The target was a bacterial DUF3795 domain-containing protein.

Target sequence: MPDPGLVARLSPCGLNCGSCLAFSSGPVQVAAQTLTRLLGPNFAAYAQRFESMNPVFQDYPAFARLLEFLAKGSCGGCRQSGCLFAACGVHACVRDKGIHFCYECADFPCANPGLPEGLRERWLKNNERLREEGPEAFYARIKDKPRYP

Starting minibinder: SITKEKVDAMSDEEKDVLFRAQLRVLGDYMRAKRYDEARRLAETLMAAFTEPYYSFILYINYAFLKEMIREAAQ

Predicted complex (target, then binder):
């Protein structure tokens, strides 16, 4: 039985929800919130003055908009909140079957997940690797890699 | 009749409740291959939910919907 913390962060399709940019209290959100707090609400004025010293500060308004976006991620992971891809059937299927990953299903790989080709390819590769390595070893290998390779 | 004016008048909690309900309907249309209905709903929602987080989610779904339509036409 996989660790509950692992199941909360690793989706049944093998994508790392825990490091997704939308994941609530994930490392992306925490970093964005930390940076926002440390720079403070008045940093825009400082950035504007700093432009004369280094033109990179001209980009601060655009950076601040992106930072605000990253700080507000509210996804609880697809097992709890459903996938950001609305048509995905994977999370509901594994929940209804009482399993954690599709490789545990006798019918894997199946046609039922409702995934377009690109997502289906990822789901297939990840679940084959999950079956070979087990969830703990799989997660340990991928948890600190870039989420967007 | 979901509109930007109505959504902008909602609290954050009310927006989230409505958005989750509408995203569920969108997913139902896509799974049922009711692509014209899915496209119309997605476009309605993109016009009404303009905050960056909602737009991000809706544009992801719109892109995958277009892919599903292309696959179905083959």
């Amino acid at each position: 039985m996989p660790d509950p913390g692992l199941v909360a962060r690793l989706s049944p399709c093998g994508l790392n929800c825990g490091s997704c940019l939308a994941f609530s209290s994930g490392p992306v959100q925490v970093a964005a919130q930390t940076l926002t707090r440390l720079l403070g609400p008045n940093f825009a004025a400082y950035a504007q003055r700093f432009e004369s010293m280094n033109p990179v500060f001209q980009d601060y308004p655009a950076f601040a908009r992106l930072l605000e976006f990253l700080a507000k991620g509210s996804c609880g992971g697809c097992r709890q909140s459903g996938c950001l891809f609305a048509a995905c059937g994977v999370h509901a299927c594994v929940r209804d079957k009482g399993i954690h990953f599709c490789y545990e299903c006798a019918d894997f790989p199946c046609a039922n997940p409702g995934l377009p080709e690109g997502l289906r390819e990822r789901w297939l590769k990840n679940n084959e690797r999950l079956r070979e390595e087990g969830p703990e070893a799989f997660y340990a290998r991928i948890k600190d890699k870039p989420r967007y390779p | 009749s979901i509109t930007k004016e109505k959504v902008d008048a909602m609290s954050d909690e009310e927006k989230d409740v409505l958005f989750r309900a509408q995203l569920r309907v969108l997913g139902d249309y896509m799974r049922a291959k009711r692509y014209d209905e899915a496209r119309r709903l997605a476009e309605t929602l993109m016009a009404a939910f303009t905050e960056p987080y909602y737009s991000f989610i809706l544009y992801i779904n719109y892109a995958f919907l277009k892919e599903m339509i292309r696959e179905a036409a083959q």

All structures and binding changes here were computed by prediction rather than measured.

## Design 1

Phe64→Met changed a residue on the binder's fourth helix that lay against target Phe85, Pro116 and Leu119. The substitution was predicted to be harmless but no improvement. Methionine reached the same partners, suggesting that an aromatic ring was unnecessary.

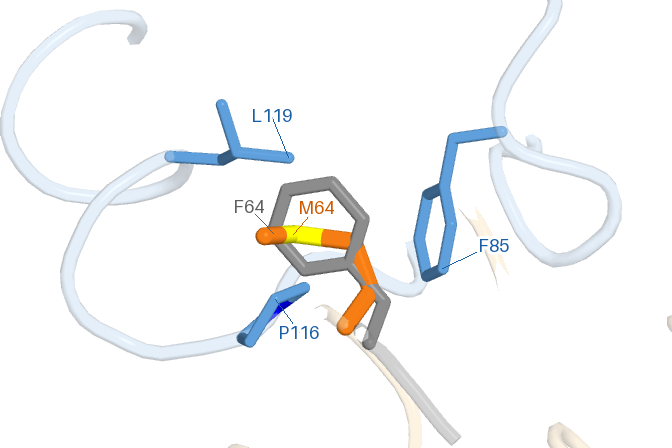
Phe64→Met beside target Phe85, Pro116 and Leu119, with the old side chain gray, the new one orange and target residues blue. In every panel, a dashed line is a polar contact in that particular model; a bond that most other predictions lack is treated as absent in the text.

## Design 2

Phe56→Met and Met68→Gln altered fourth-helix residues that touched target Leu21 and Phe69, and target Phe85, respectively. Computed binding held steady. Met56 kept only Phe69 and Gln68 had no stable partner, although new contacts from the second helix may have compensated.

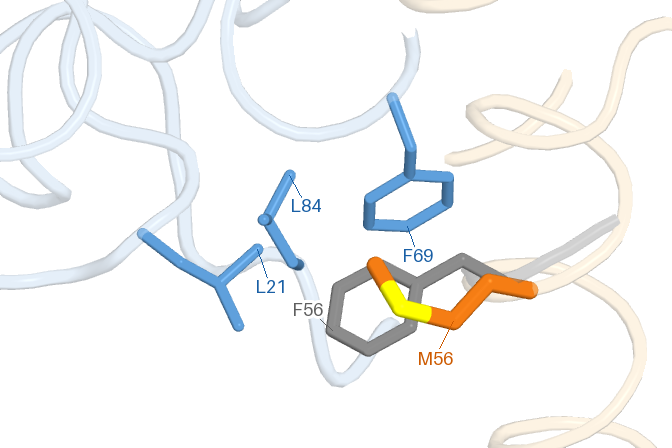
Phe56→Met with target Leu21, Phe69 and Leu84.

## Design 3

Asn61→Phe replaced a fourth-helix amide that hydrogen-bonded to the backbone of target Leu84 and Ala86 and rested against Phe85. Predicted affinity was far lower, and the binder could not be placed reliably. Phenylalanine's side chain cannot form those bonds and probably crowded the target loop.

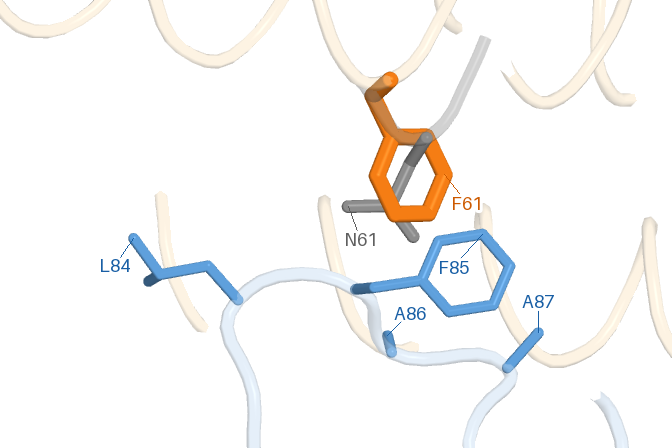
Asn61→Phe with target Leu84, Phe85, Ala86 and Ala87.

## Design 4

Arg20→His changed a second-helix residue with no stable target contact, while Glu67→Gly removed a side chain lying against target Pro116. Computed binding went up, and this design became the current lead.

His20 grazed target Ser74, Ser81 and Leu84, while Gly67 had no lasting partner. Binder Asp16 gained a hydrogen bond to target Ser74 as binder Tyr53 lost one, and binder Arg24 met target Gly82. The second helix may have fitted better, but neither substitution could be credited alone.

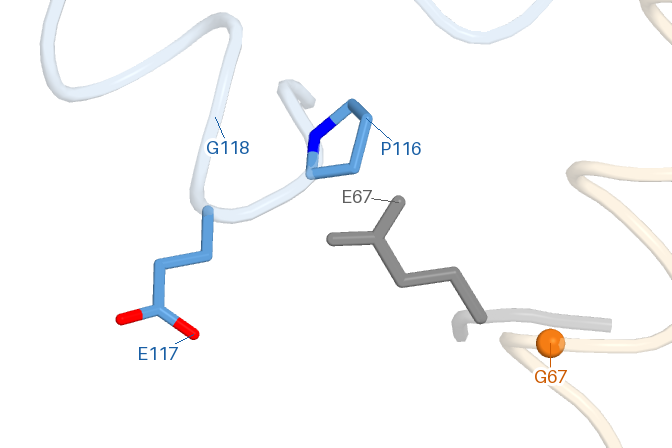
Glu67→Gly with target Pro116, Glu117 and Gly118.

## Design 5

Arg24→Leu changed the second-helix residue resting on target Gly82. It was expected to hurt binding. Leucine found no stable partner, and a hydrophobic side chain may have been a poor match for the polar backbone there.

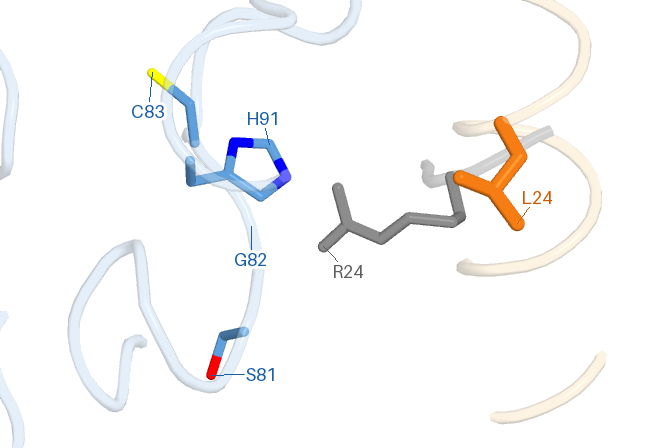
Arg24→Leu with target Ser81, Gly82, Cys83 and His91.

## Design 6

Arg24→Asn and Asn61→Val replaced the contact with target Gly82 and the side chain bonded to the backbone of target Leu84 and Ala86. Computed binding went down sharply, leaving no trustworthy pose. Design 3 made the loss of Asn61 the likelier cause, though the effects were not separated.

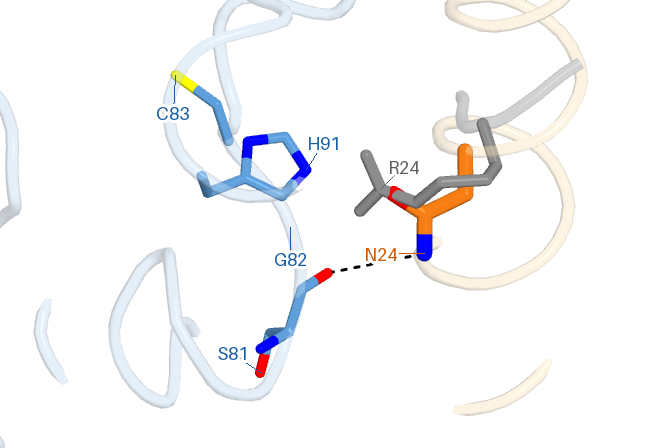
Arg24→Asn with target Ser81, Gly82, Cys83 and His91.

## Design 7

Tyr35→Phe on the third helix and Tyr59→Arg on the fourth changed residues with no steady target contact. The pair was predicted to be helpful and was carried forward in the current lead.

Neither new residue engaged the target, but binder His20 now hydrogen-bonded to the side chain and backbone of target Ser74, and binder Asp16 packed against that serine. Any benefit was presumably indirect, and the contacts did not reveal how it arose.

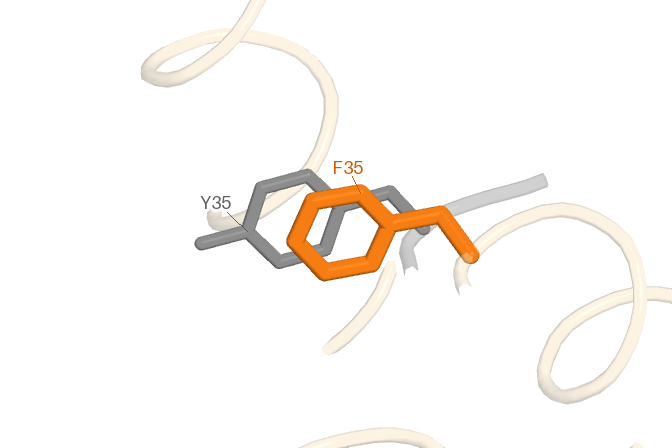
Tyr35→Phe, with no target residue close enough to be drawn.

## Design 8

His20→Arg and Tyr53→Trp changed two residues that hydrogen-bonded to target Ser74, with the tyrosine also touching target Ala22, Lys72 and Gly73. Predicted affinity was lower.

Arg20 only brushed the target. Trp53 spread over target Leu21, Ala22, Phe69, Gly73 and Leu84, but neither new residue bonded to Ser74, and binder Asp16 lost it too. The added hydrophobic contact apparently could not replace that polar network.

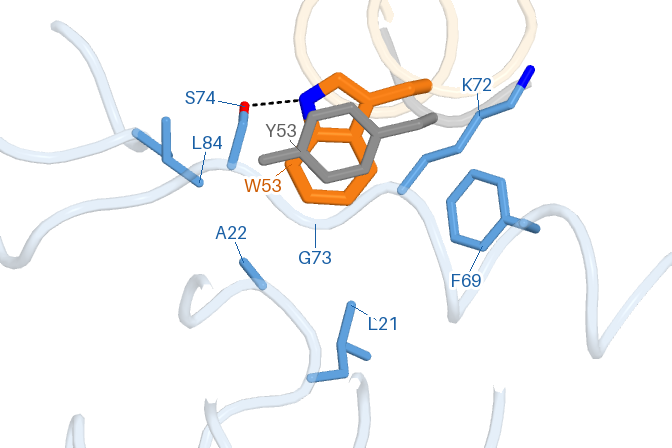
Tyr53→Trp with target Leu21, Ala22, Phe69, Lys72, Gly73, Ser74 and Leu84.

## Design 9

Leu23→Tyr and Arg31→Glu both fell on the second helix. The leucine had touched target Leu84 and Ala86, while the arginine lay on target Ala87 and bonded to the backbone of Ala86 and Cys88. The combination was predicted to be very harmful.

Tyr23 gained backbone bonds to target Cys83 and Leu84, but Glu31 kept only Ala87, and contacts with target Ser74 thinned. Glutamate cannot donate hydrogen bonds as arginine does, and tyrosine's bulk may have shifted the helix, so either could have been responsible.

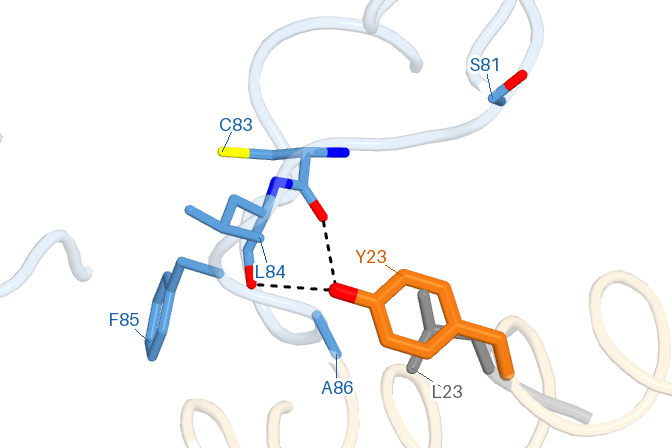
Leu23→Tyr with target Ser81, Cys83, Leu84, Phe85 and Ala86.

## Design 10

Asp16→Ser shortened a second-helix residue that touched and hydrogen-bonded to target Ser74. Computed binding hardly moved, and the current lead stayed. Ser16 scarcely reached its partner, suggesting that the aspartate's bond was dispensable.

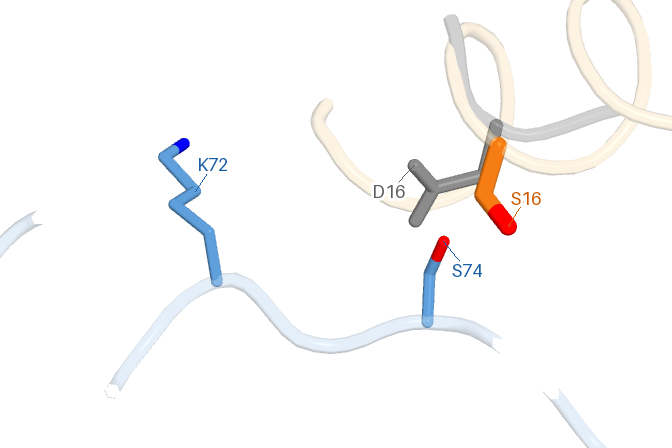
Asp16→Ser with target Lys72 and Ser74.

## Design 11

Asp12→Glu lengthened a second-helix residue that just grazed target Lys72. It was expected neither to help nor to hurt. Despite its longer reach, glutamate formed no stable salt bridge with the lysine.

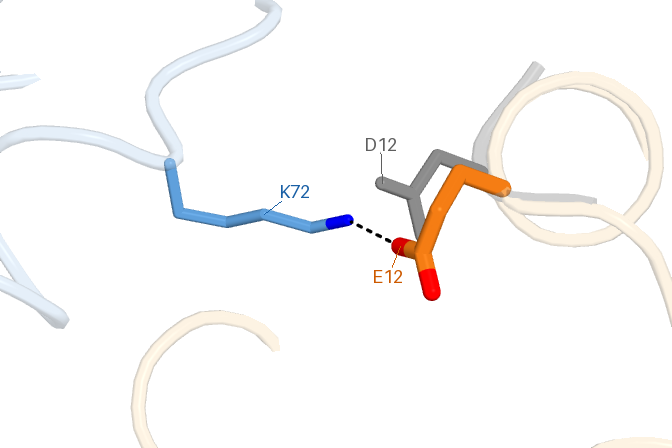
Asp12→Glu with target Lys72.

## Design 12

Arg31→Lys and Asn61→Phe replaced side chains bonded to the target backbone, the former at Ala86 and Cys88 and the latter at Leu84 and Ala86. Predicted affinity was much lower, and no dependable pose emerged. Asn61→Phe had done this alone in design 3, so lysine's suitability remained unknown.

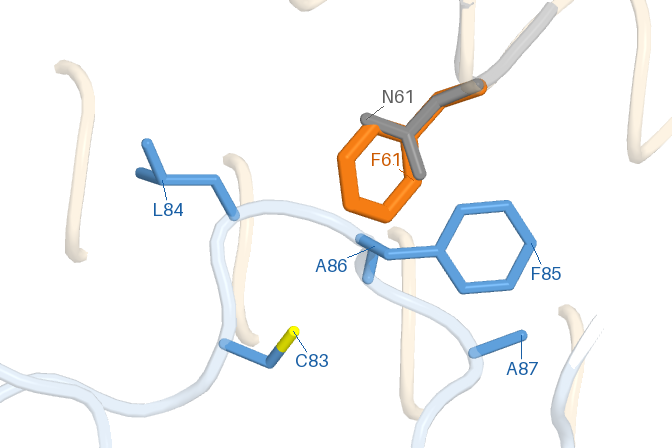
Asn61→Phe, laid onto the earlier design's pose, with target Cys83, Leu84, Phe85, Ala86 and Ala87.

## Design 13

Ile57→Val trimmed a fourth-helix side chain that sat against target Leu84. Computed binding went down. Valine still touched the leucine, but binder Tyr53 lost its backbone bond to target Ser74 and binder Phe64 left target Ala87. The smaller side chain may have changed how this helix was seated.

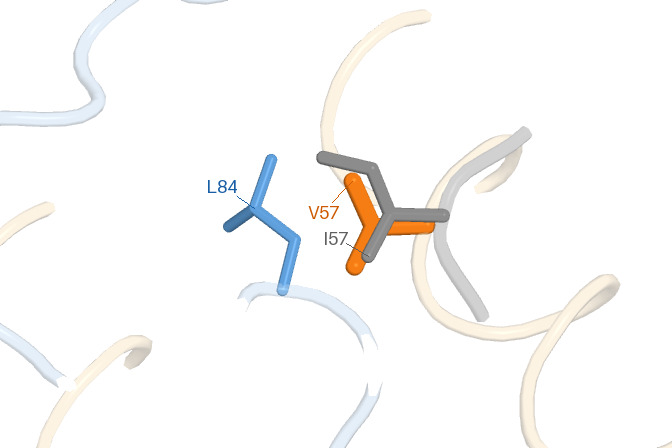
Ile57→Val with target Leu84.

## Design 14

Asp16→Leu and Tyr53→Gln changed two hydrogen-bond partners of target Ser74, of which the tyrosine also covered target Ala22, Lys72 and Gly73. Together they were predicted to be harmless, without displacing the current lead.

Both new residues touched Ser74, and Gln53 retained Lys72. Binder His20 lost its bond to the serine's side chain but kept the backbone one, which may have been enough.

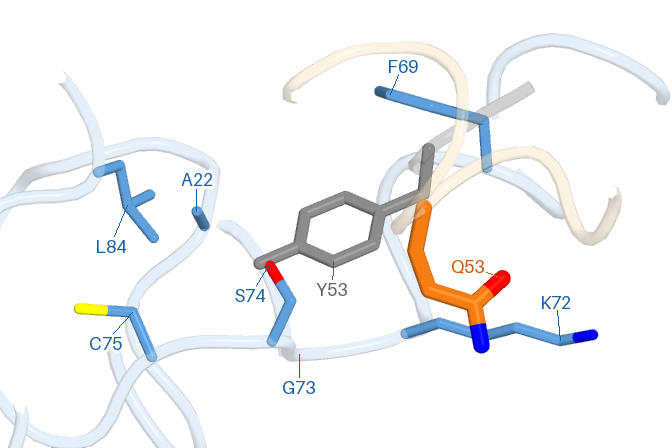
Tyr53→Gln with target Ala22, Phe69, Lys72, Gly73, Ser74, Cys75 and Leu84.

## Design 15

Arg24→Ser removed a side chain that by now bonded to the backbone of target Ser81, Gly82 and Cys83, and Phe56→Ile changed a partner of target Phe69. The pair was expected to hurt binding severely.

Ile56 kept Phe69, Ser24 had no steady contact, and binder His20 lost both bonds to target Ser74. Losing hold of two target regions at once may have been the cause.

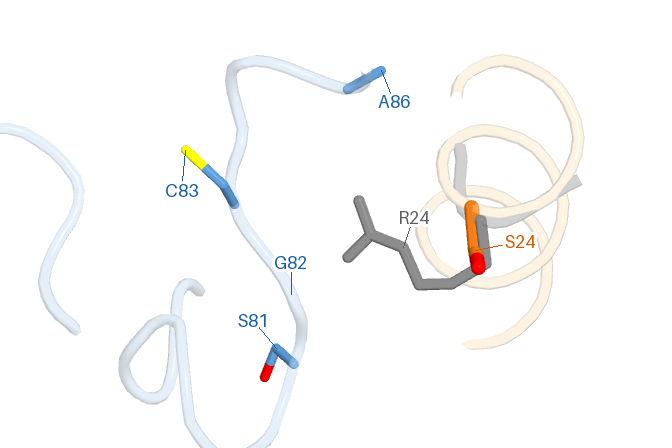
Arg24→Ser with target Ser81, Gly82, Cys83 and Ala86.

## Design 16

Arg24→Asp replaced the same backbone-bonding arginine, while Tyr54→Phe changed a fourth-helix residue without a stable target partner. Predicted affinity was about the same, and neither was retained.

Neither new residue held the target, though binder Tyr53 gained a bond to target Ser74 as binder Asp16 lost one. Arg24 therefore seemed replaceable in some settings, which cautioned against blaming its loss alone for design 15.

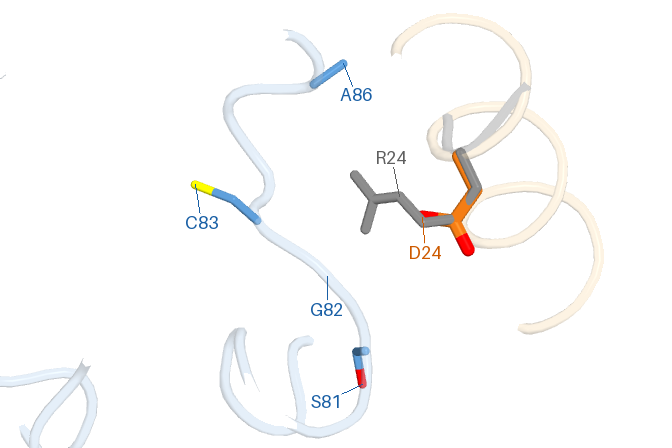
Arg24→Asp with target Ser81, Gly82, Cys83 and Ala86.

## Design 17

Ile57→Val was paired with Phe64→Val, shrinking side chains that touched target Leu84 and target Phe85, Ala87 and Pro116, respectively. Computed binding stayed level with the current lead.

Val57 kept Leu84, while Val64 had no lasting contact. Since Ile57→Val alone had been predicted to hurt, removing the ring at position 64 may have offset its cost.

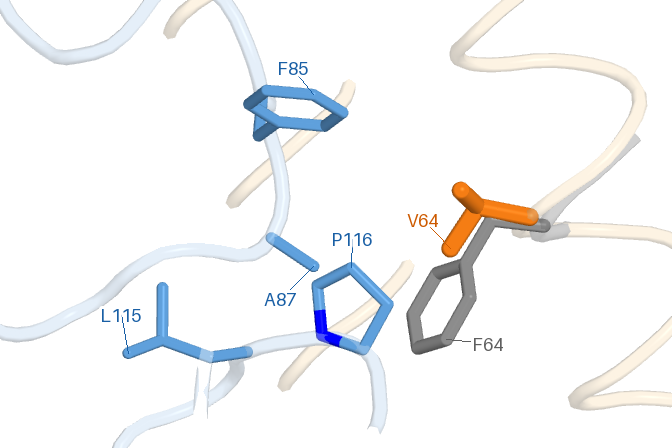
Phe64→Val with target Phe85, Ala87, Leu115 and Pro116.

## Design 18

Phe64→Asn put a small amide in place of the ring touching target Phe85, Ala87 and Pro116. Predicted affinity was higher, and the substitution was kept.

Asn64 touched only Phe85. Binder Tyr53 gained packing and another hydrogen bond with target Ser74, while binder Asp16 lost its bond. Less bulk at position 64 may have let the fourth helix settle better.

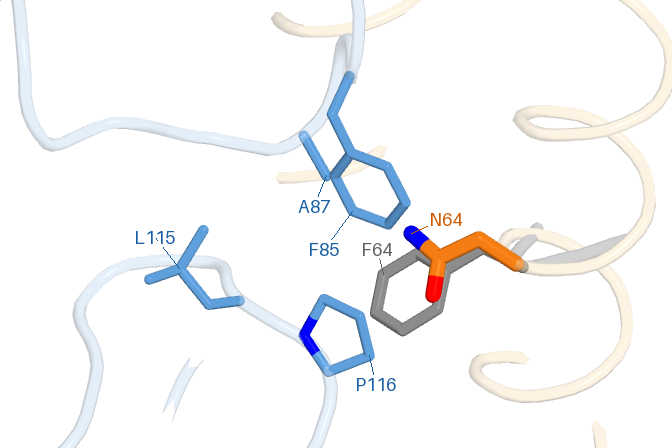
Phe64→Asn with target Phe85, Ala87, Leu115 and Pro116.

## Resulting binder

Design 18 was the best overall, with a confidently modelled interface and far higher predicted affinity than the start. It carried Arg20→His, Tyr35→Phe, Tyr59→Arg, Phe64→Asn and Glu67→Gly.

Final sequence: SITKEKVDAMSDEEKDVLFHAQLRVLGDYMRAKRFDEARRLAETLMAAFTEPYYSFILRINYANLKGMIREAAQ

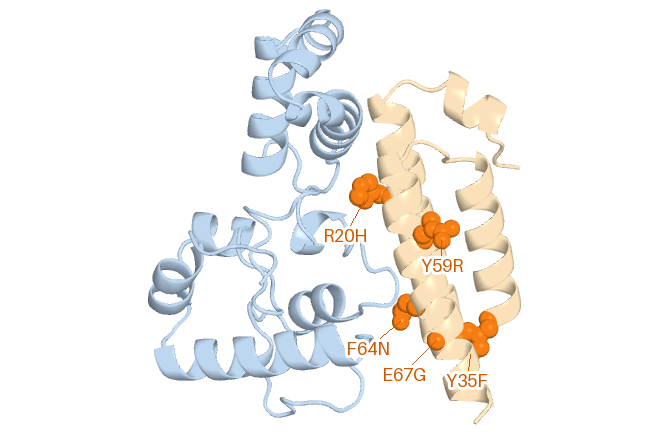
The final complex, with the target pale blue, the binder pale orange and side chains differing from the start as orange spheres.

## What the predictions favored

The predictions favored hydrogen bonds to the backbone of the target's Leu84–Cys88 loop. Binder Asn61 was the clearest requirement, since every design replacing it lost a reliable pose. Binder Arg31 gripped the same loop, though it was never changed alone. Hydrophobic side chains surrounded these bonds: binder Leu23 and Ile57 on target Leu84, Leu26 on target Ala86, Met30 on target Ala87 and Ile60 on target Phe85. Binder Phe56 covered target Phe69.

Target Ser74 was a second anchor, suited to hydrogen-bonding side chains such as binder His20 and Tyr53, while binder position 16 was permissive. Binder position 24 did better with arginine than leucine, but tolerated aspartate alongside Tyr54→Phe. At binder position 64, a small amide was preferred to an aromatic ring, and contact with target Pro116 was unnecessary.

The predictions argued against hydrophobic residues at binder position 61, trimming Ile57 on its own, and combinations that stripped away the hydrogen bonds to target Ser74.